The starting design is a nanobody modelled against a DUF5615 domain-containing protein from Leptospira.

Target sequence: MLLYDANLSPNLVEHLSDIFPNSKHVFSLGIQSSDELIWEKAYEKKLIIVTKDNDFNKILEKKGFPPKIIQIKRGNCSTSSVVTLLKENCETIIAFTKNPEAGILFLV

Starting binder: QVQLVESGGGMVQPGGSLRLSCAASGFTVRDSFMHWVRRAPGKGPEWVSTILPGSDETYYADSVKGRFTISRDNAKNTLYLQMNSLKPEDTALYYCAKSRVGEVYGPGPYDYWGQGTQVTVSS

Predicted starting complex, target first:
Amino acid sequence: MLLYDANLSPNLVEHLSDIFPNSKHVFSLGIQSSDELIWEKAYEKKLIIVTKDNDFNKILEKKGFPPKIIQIKRGNCSTSSVVTLLKENCETIIAFTKNPEAGILFLV
Amino acid sequence: QVQLVESGGGMVQPGGSLRLSCAASGFTVRDSFMHWVRRAPGKGPEWVSTILPGSDETYYADSVKGRFTISRDNAKNTLYLQMNSLKPEDTALYYCAKSRVGEVYGPGPYDYWGQGTQVTVSS
Repeated sequence: MLLYDANLSPNLVEHLSDIFPNSKHVFSLGIQSSDELIWEKAYEKKLIIVTKDNDFNKILEKKGFPPKIIQIKRGNCSTSSVVTLLKENCETIIAFTKNPEAGILFLV
Repeated sequence: QVQLVESGGGMVQPGGSLRLSCAASGFTVRDSFMHWVRRAPGKGPEWVSTILPGSDETYYADSVKGRFTISRDNAKNTLYLQMNSLKPEDTALYYCAKSRVGEVYGPGPYDYWGQGTQVTVSS
């Protein structure tokens, strides 16, 4: 479902498994060092990239989507804050995954 | 109570410029995701540009990047679209839109729309 980038905790997979099943972290796939590899794997496995930075937005501008991107725009925040943010926006995220016309969702 | 009123449309020759305005009331433009969306004759909505709440971060559709600039004036509670190097393909009804969620690179769900302002680019 989701692919969490290296700037997010691998523990998100387990903490959010009830809401976002079949999600992965880049560490578990061994691809954390290359944005292009993360992009390719997300495309291959039909995963949505979740990240704090905007480097994937630049790739999307050049290559289009899928994969789609969820970008967390909240500043310095703990893993527990990220869990709360994603849980609070669960319905919005699910609707975004089904919207064929939008490529990036910003969460604030 | 939320209102969005677009203005500044008109007829212009290719290569020309227009500045669209969107006067907002009932909410604070700086605190919302604000968008320009256009609808050409016979087509569905096409996302044009977005400005993020609380920042100057902006996003543009490929078809307008480098030619259009989204901005806001917080004192006037007004959103703008500066359109330069206009092409016949830019002919459309332009809408200002507000949302709670920030979907870009395609139209997302919008909470409120204005009535639109017509832009016609022809020789």

The binder's CDR3 loop lies along a target strand, making backbone hydrogen bonds with target Gly103, Ile104 and Phe106. Binder Phe33 in CDR1 and Leu52 and Tyr59 in CDR2 gather around target Phe106, while binder Glu57 and Lys65 form salt bridges with target Lys73 and Glu61, respectively.

Every structure and binding effect here is computed, not measured. Numbering runs sequentially along each chain, without an antibody scheme. Target residues are marked as such, and all others belong to the binder. Each design makes swaps in the template, the best binder so far, and only an improvement replaces it.

## Design 1

Is the binder improved by Y59I, which replaces a CDR2 ring resting on target Phe106?

Result: It appears not; predicted binding worsens. No reliable pose emerges, but isoleucine may be a poor substitute for a flat aromatic face.

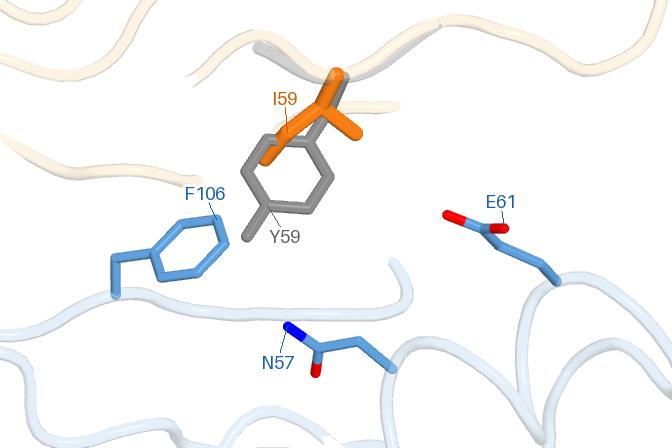
Y59I overlaid on the template's pose, with the old side chain gray, the new one orange and target Asn57, Glu61 and Phe106 blue. The close-ups each come from a single predicted structure, whose polar contacts are dashed; the discussion ignores those that don't recur across predictions.

## Design 2

In CDR3, Gly102 bonds backbone to backbone with target Phe106, while Glu103 touches target Phe96 and Ala102 and hydrogen-bonds to target Asn99. Is a variant with G102A and E103Y worse at binding than the template?

Result: No, it is predicted to be better, and becomes the template. Ala102 keeps the backbone bond and adds packing against target Phe106. Tyr103 lies against target Thr92, Phe96, Ala102 and Leu105, hydrogen-bonding to the backbone of the first two. Fuller coverage of this largely nonpolar patch probably helps, though neither swap can be credited alone.

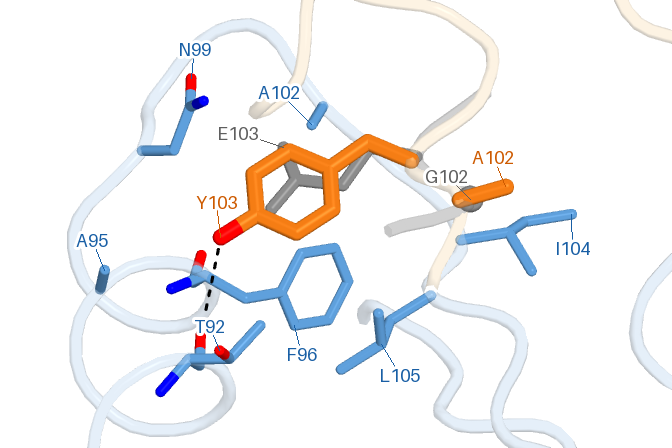
G102A and E103Y near target Thr92, Phe96, Ala102 and Leu105.

## Design 3

In CDR3, Arg100 hydrogen-bonds to target Asn89, and Val104 pairs with the strand while touching target Ile104 and Phe106. How does predicted affinity change with R100K and V104L?

Result: Predicted affinity falls. Leu104 keeps valine's contacts, but Lys100 only grazes target Val108, and Pro107 loses a backbone hydrogen bond to target Asn99. The missing bonds at positions 100 and 107 may explain the decline.

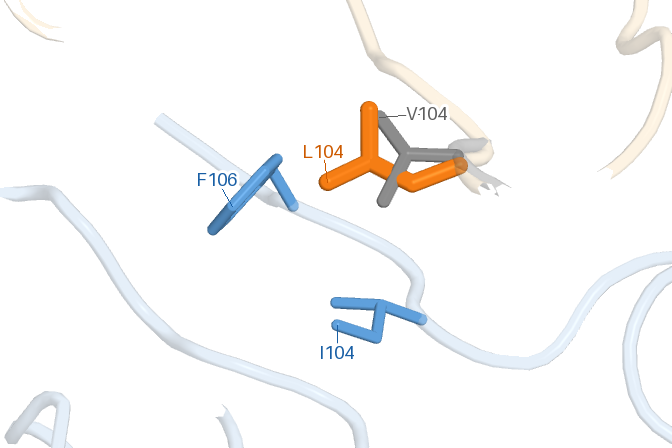
V104L beside target Ile104 and Phe106.

## Design 4

CDR3's Val101 rests on target Leu105 and Leu107, and Val104 on target Ile104 and Phe106. Would V101E with V104A hurt how the binder sticks?

Result: Yes, the pair is predicted to hurt badly, leaving the binder's placement uncertain. A charge beside leucines and reduced packing on the strand are both plausible costs.

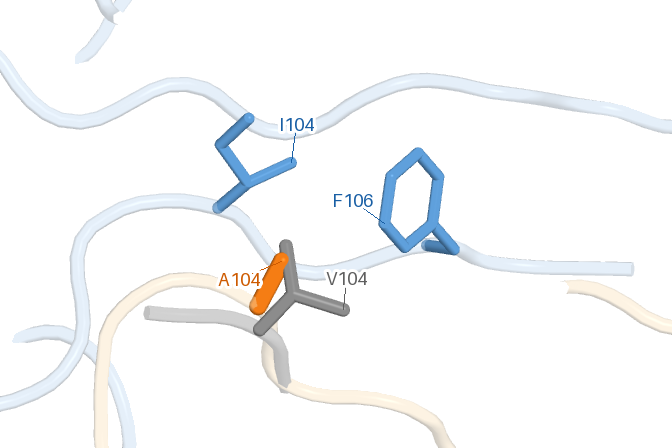
V104A beside target Ile104 and Phe106.

## Design 5

Tyr59 touches target Phe106 and, in this template, hydrogen-bonds to target Asn57. CDR3's Tyr105 lies against target Leu60, Glu61 and Ile104, hydrogen-bonding to the glutamate. Do Y59F and Y105V make the binder less effective?

Result: Yes, far less effective in the prediction, with no dependable pose. Both hydroxyls and one ring are gone, and any of these losses could matter.

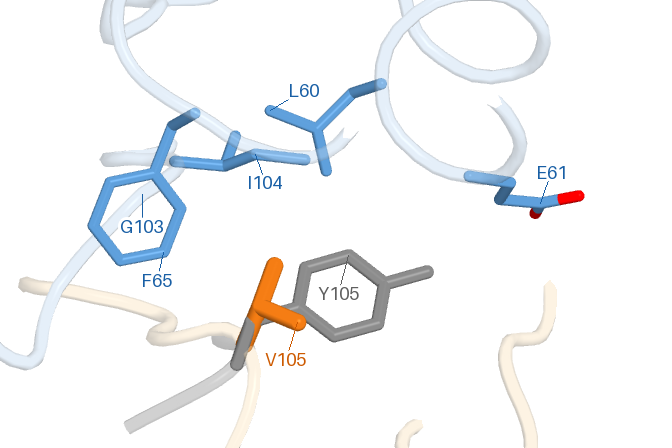
Y105V near target Leu60, Glu61 and Ile104.

## Design 6

Arg100 bonds to target Asn89, and Ala102 sits against target Phe106. Are R100Q and A102L likely to strengthen binding?

Result: No, they are expected to weaken it greatly. The complex is too uncertain to show why, though leucine might crowd the closely paired backbones.

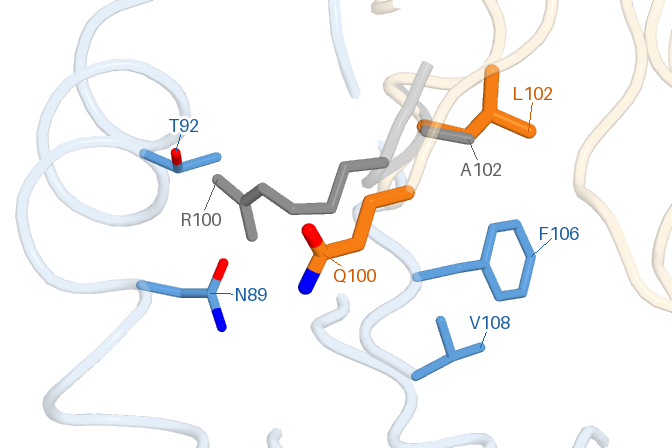
R100Q and A102L near target Asn89, Thr92, Phe106 and Val108.

## Design 7

Val101 contacts target Leu105 and Leu107, while Tyr105 hydrogen-bonds to target Glu61. Is the binder improved by V101G with Y105F?

Result: It appears not; modelled binding worsens sharply, and no clear pose forms. Glycine may loosen the loop, or the missing hydroxyl may be costly.

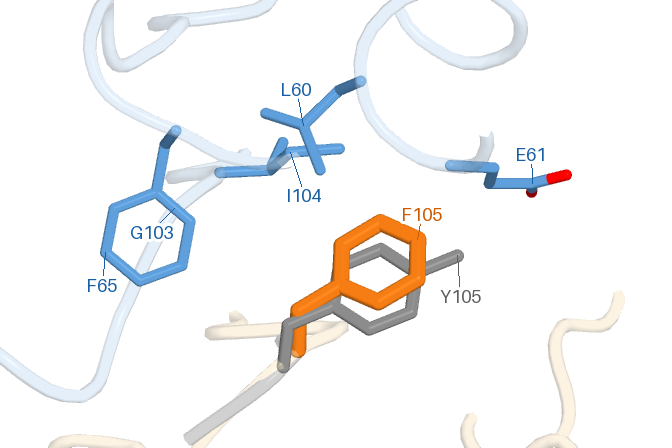
Y105F near target Leu60, Glu61 and Ile104.

## Design 8

Tyr59 meets target Asn57 and Phe106, while CDR3's Gly106 just brushes target Glu101 and Ala102. Does a variant with Y59P and G106P bind worse than the template?

Result: Yes, it is computed to be much worse, and cannot be placed reliably. Proline restricts the backbone and removes its amide hydrogen, so either swap could distort its loop.

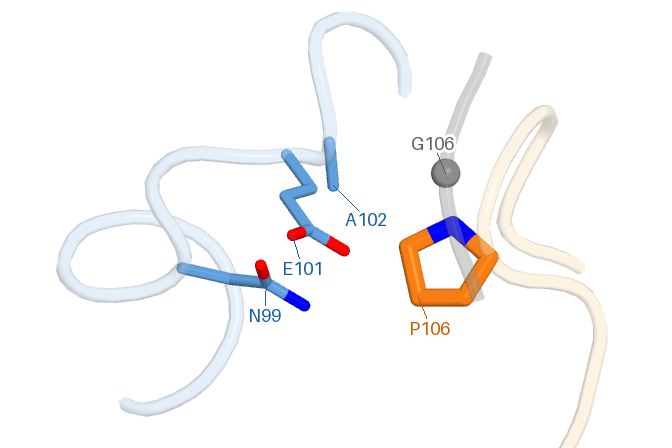
G106P near target Asn99, Glu101 and Ala102.

## Design 9

Tyr105 spans target Leu60 and Glu61 on a helix and target Ile104 on the strand. What happens to predicted affinity with Y105A?

Result: Predicted affinity falls steeply, with no trustworthy pose. This lone swap shows that the side chain matters, probably because a methyl group cannot bridge helix and strand as the ring does.

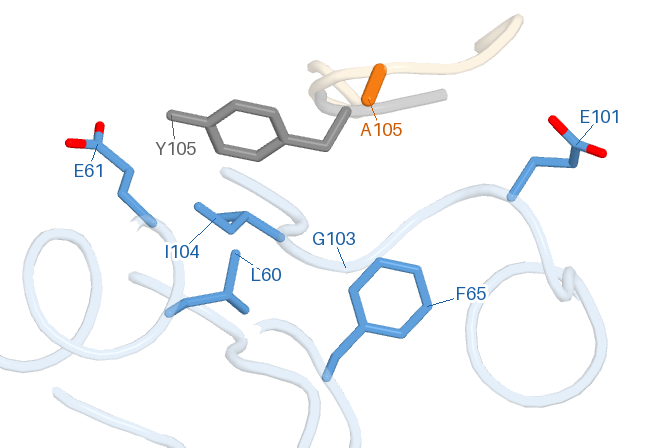
Y105A near target Leu60, Glu61, Phe65 and Ile104.

## Design 10

Leu52 and Tyr59 both press on target Phe106 from CDR2. Would L52F with Y59M hurt binding?

Result: Yes, a large loss is predicted, and the pose is unresolved. Adding bulk at one position while removing a ring at the other may spoil the fit around target Phe106.

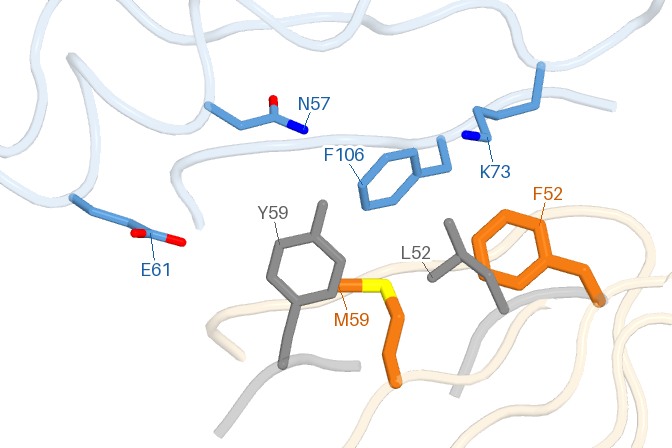
L52F and Y59M near target Asn57, Glu61, Lys73 and Phe106.

## Design 11

Does V101A, which trims the side chain lying on target Leu105 and Leu107, make the binder less effective?

Result: No, it is predicted to be more effective, and becomes the template. Ala101 only skims the target, and Tyr103 gains contact with target Asn99. Arg100 loses its bond to target Asn89, and Ala102 its packing on target Phe106. These contacts do not readily explain the gain; perhaps the loop settles more easily with alanine.

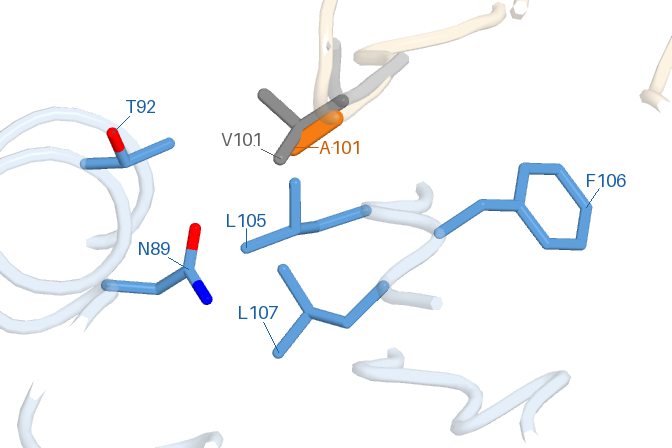
V101A near target Asn89, Thr92, Leu105 and Leu107.

## Design 12

Tyr105 contacts target Leu60, Glu61 and Ile104, and Gly106 lightly touches target Glu101. Are Y105K and G106K likely to strengthen binding?

Result: No, modelled binding is far weaker, without a convincing pose. Any attraction to the target's glutamates apparently fails to repay the loss of the ring or of glycine's flexibility.

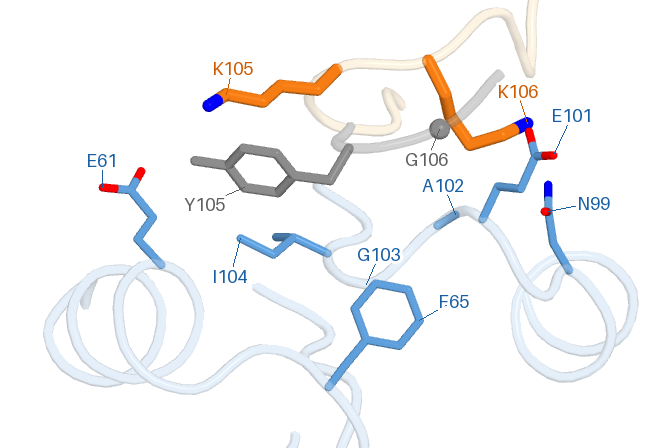
Y105K and G106K near target Glu61, Glu101 and Ile104.

## Design 13

Phe33 rests on target Phe106 and Val108, and Glu57 forms a salt bridge with target Lys73. Is the binder improved by F33Y with E57Y?

Result: It appears not; predicted binding worsens greatly, and the placement is doubtful. Tyrosine cannot keep the salt bridge, but either swap could be responsible.

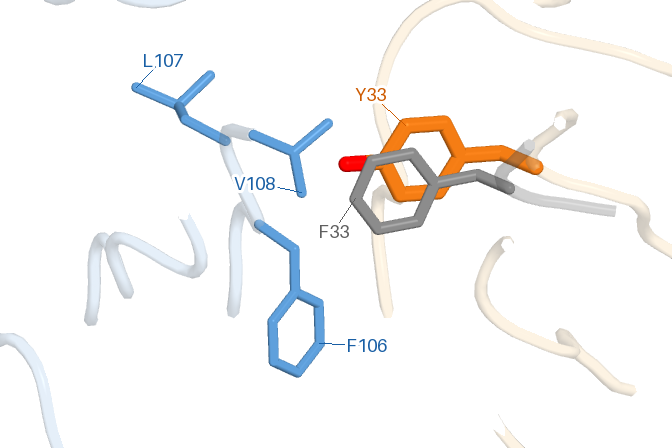
F33Y beside target Phe106, Leu107 and Val108.

## Design 14

Arg100 now only grazes target Val108, while Val104 still contacts target Ile104 and Phe106. Is a variant with R100K and V104I worse at binding than the template?

Result: No, it is predicted to be far better, and becomes the template. Both new residues keep their predecessors' contacts, while Tyr103 loses contact with target Asn99, and Tyr105 its packing and bond with target Glu61. Contacts alone do not explain the gain.

Isoleucine keeps valine's strand-favoring beta branch and adds nonpolar surface, which may be why it fares better than leucine does in Design 3. That design also carries R100K but has a different template, so the comparison is only suggestive.

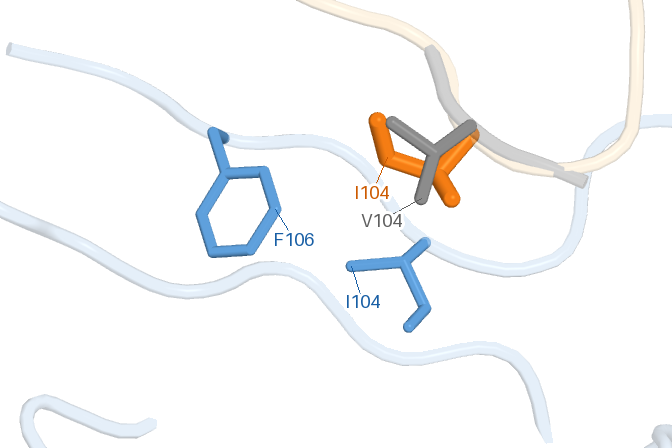
V104I beside target Ile104 and Phe106.

## Design 15

How does predicted affinity respond to F33Y alone, which adds a hydroxyl to the CDR1 ring touching target Phe106 and Val108?

Result: Predicted affinity falls sharply. Tyr33 keeps both contacts, Ala102 regains packing on target Phe106, and Tyr103 again meets target Asn99. Nothing there explains the loss, though a hydroxyl in nonpolar surroundings could be costly.

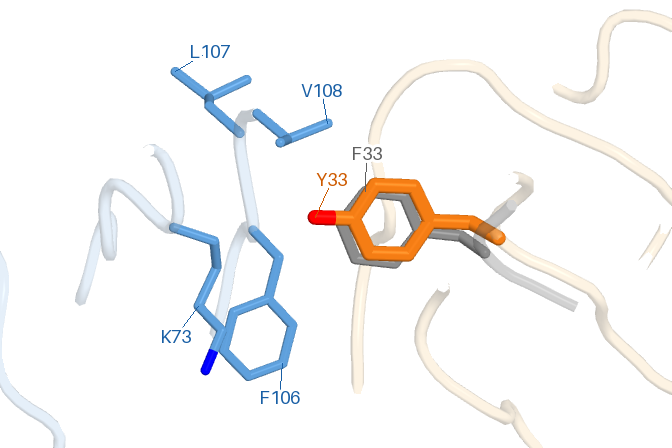
F33Y near target Lys73, Phe106 and Val108.

## Design 16

Ala102 shares a backbone hydrogen bond with target Phe106. Would A102V hurt how the binder sticks?

Result: Yes, it is predicted to hurt severely, and no credible pose remains. There is probably too little room for a branched side chain, consistent with Design 6.

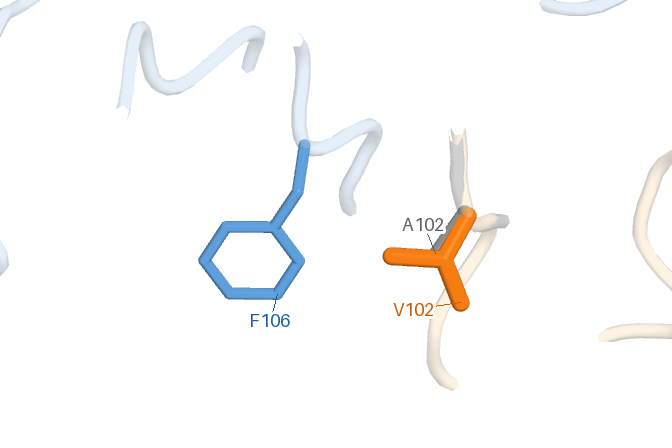
A102V beside target Phe106.

## Design 17

CDR2's Pro53 brushes target Val108, and Tyr103 nestles among target Thr92, Phe96, Ala102 and Leu105. Do P53G and Y103R make the binder less effective?

Result: Yes, much less effective by computation, with the pose left uncertain. Glycine may slacken CDR2, and arginine's charge may suit the largely nonpolar patch poorly.

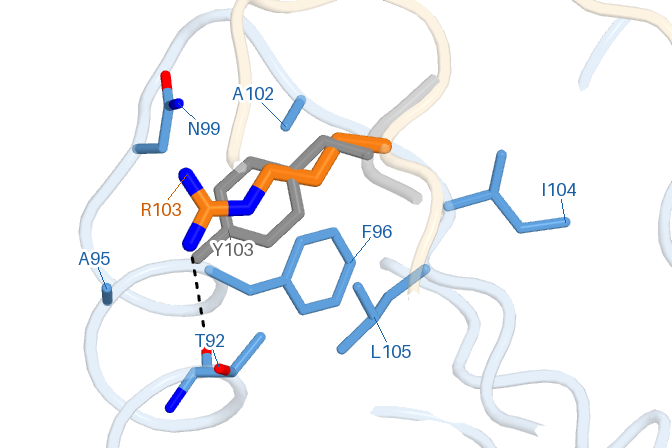
Y103R near target Thr92, Phe96, Ala102 and Leu105.

## Design 18

Besides packing, Tyr103 hydrogen-bonds to the backbone of target Thr92 and Phe96. Is Y103M likely to strengthen binding?

Result: No, it is expected to weaken it. Met103 touches target Ala95, Phe96 and Ala102 but makes neither hydrogen bond, so it seems to do only part of tyrosine's job.

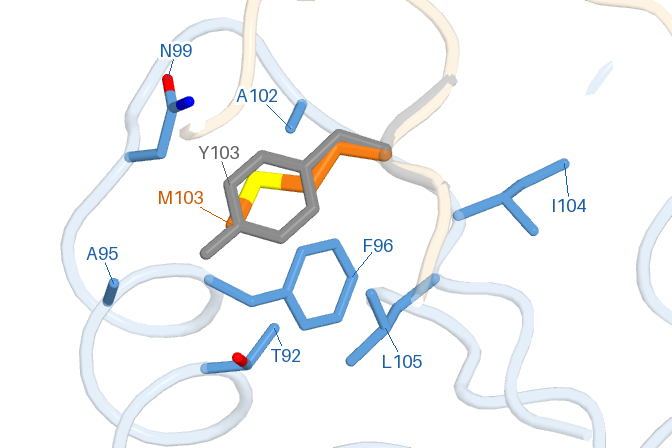
Y103M near target Thr92, Ala95, Phe96 and Ala102.

## What the predictions favor

Design 14 is the best overall. It carries R100K, V101A, G102A, E103Y and V104I, has a confidently modelled interface, and is predicted to bind far better than the start.

Final binder: QVQLVESGGGMVQPGGSLRLSCAASGFTVRDSFMHWVRRAPGKGPEWVSTILPGSDETYYADSVKGRFTISRDNAKNTLYLQMNSLKPEDTALYYCAKSKAAYIYGPGPYDYWGQGTQVTVSS

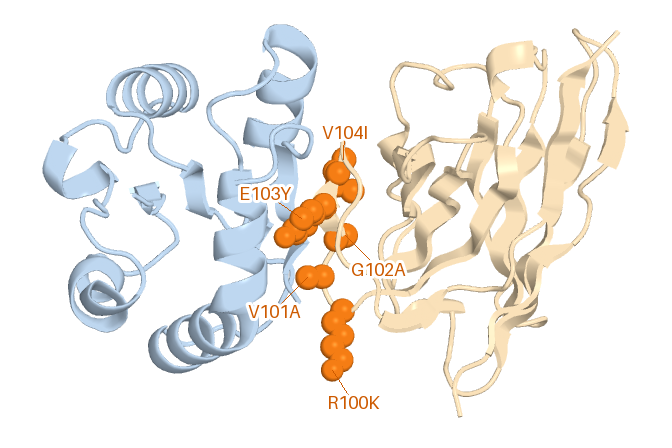
The final complex, with the target pale blue, the binder pale orange and side chains that differ from the start as orange spheres.

The predictions favor a CDR3 that pairs its backbone with the target strand and fits nonpolar side chains around it. Ala102 and Ile104 hold that pairing, Tyr103 supplies packing and hydrogen bonds, and Tyr105 reaches target Leu60 and Ile104. Alanine beats valine at position 101. The gains at 100 and 104, like those at 102 and 103, come from paired swaps, so their shares are uncertain.

Outside CDR3, the favored binder keeps Phe33, Leu52 and Tyr59 around target Phe106, and Glu57 opposite target Lys73.

Single swaps argue against tyrosine at binder position 33, isoleucine at 59, valine at 102, methionine at 103 and alanine at 105. New charges in CDR3 and new prolines or glycines in the loops also accompany large predicted losses, though only in combinations.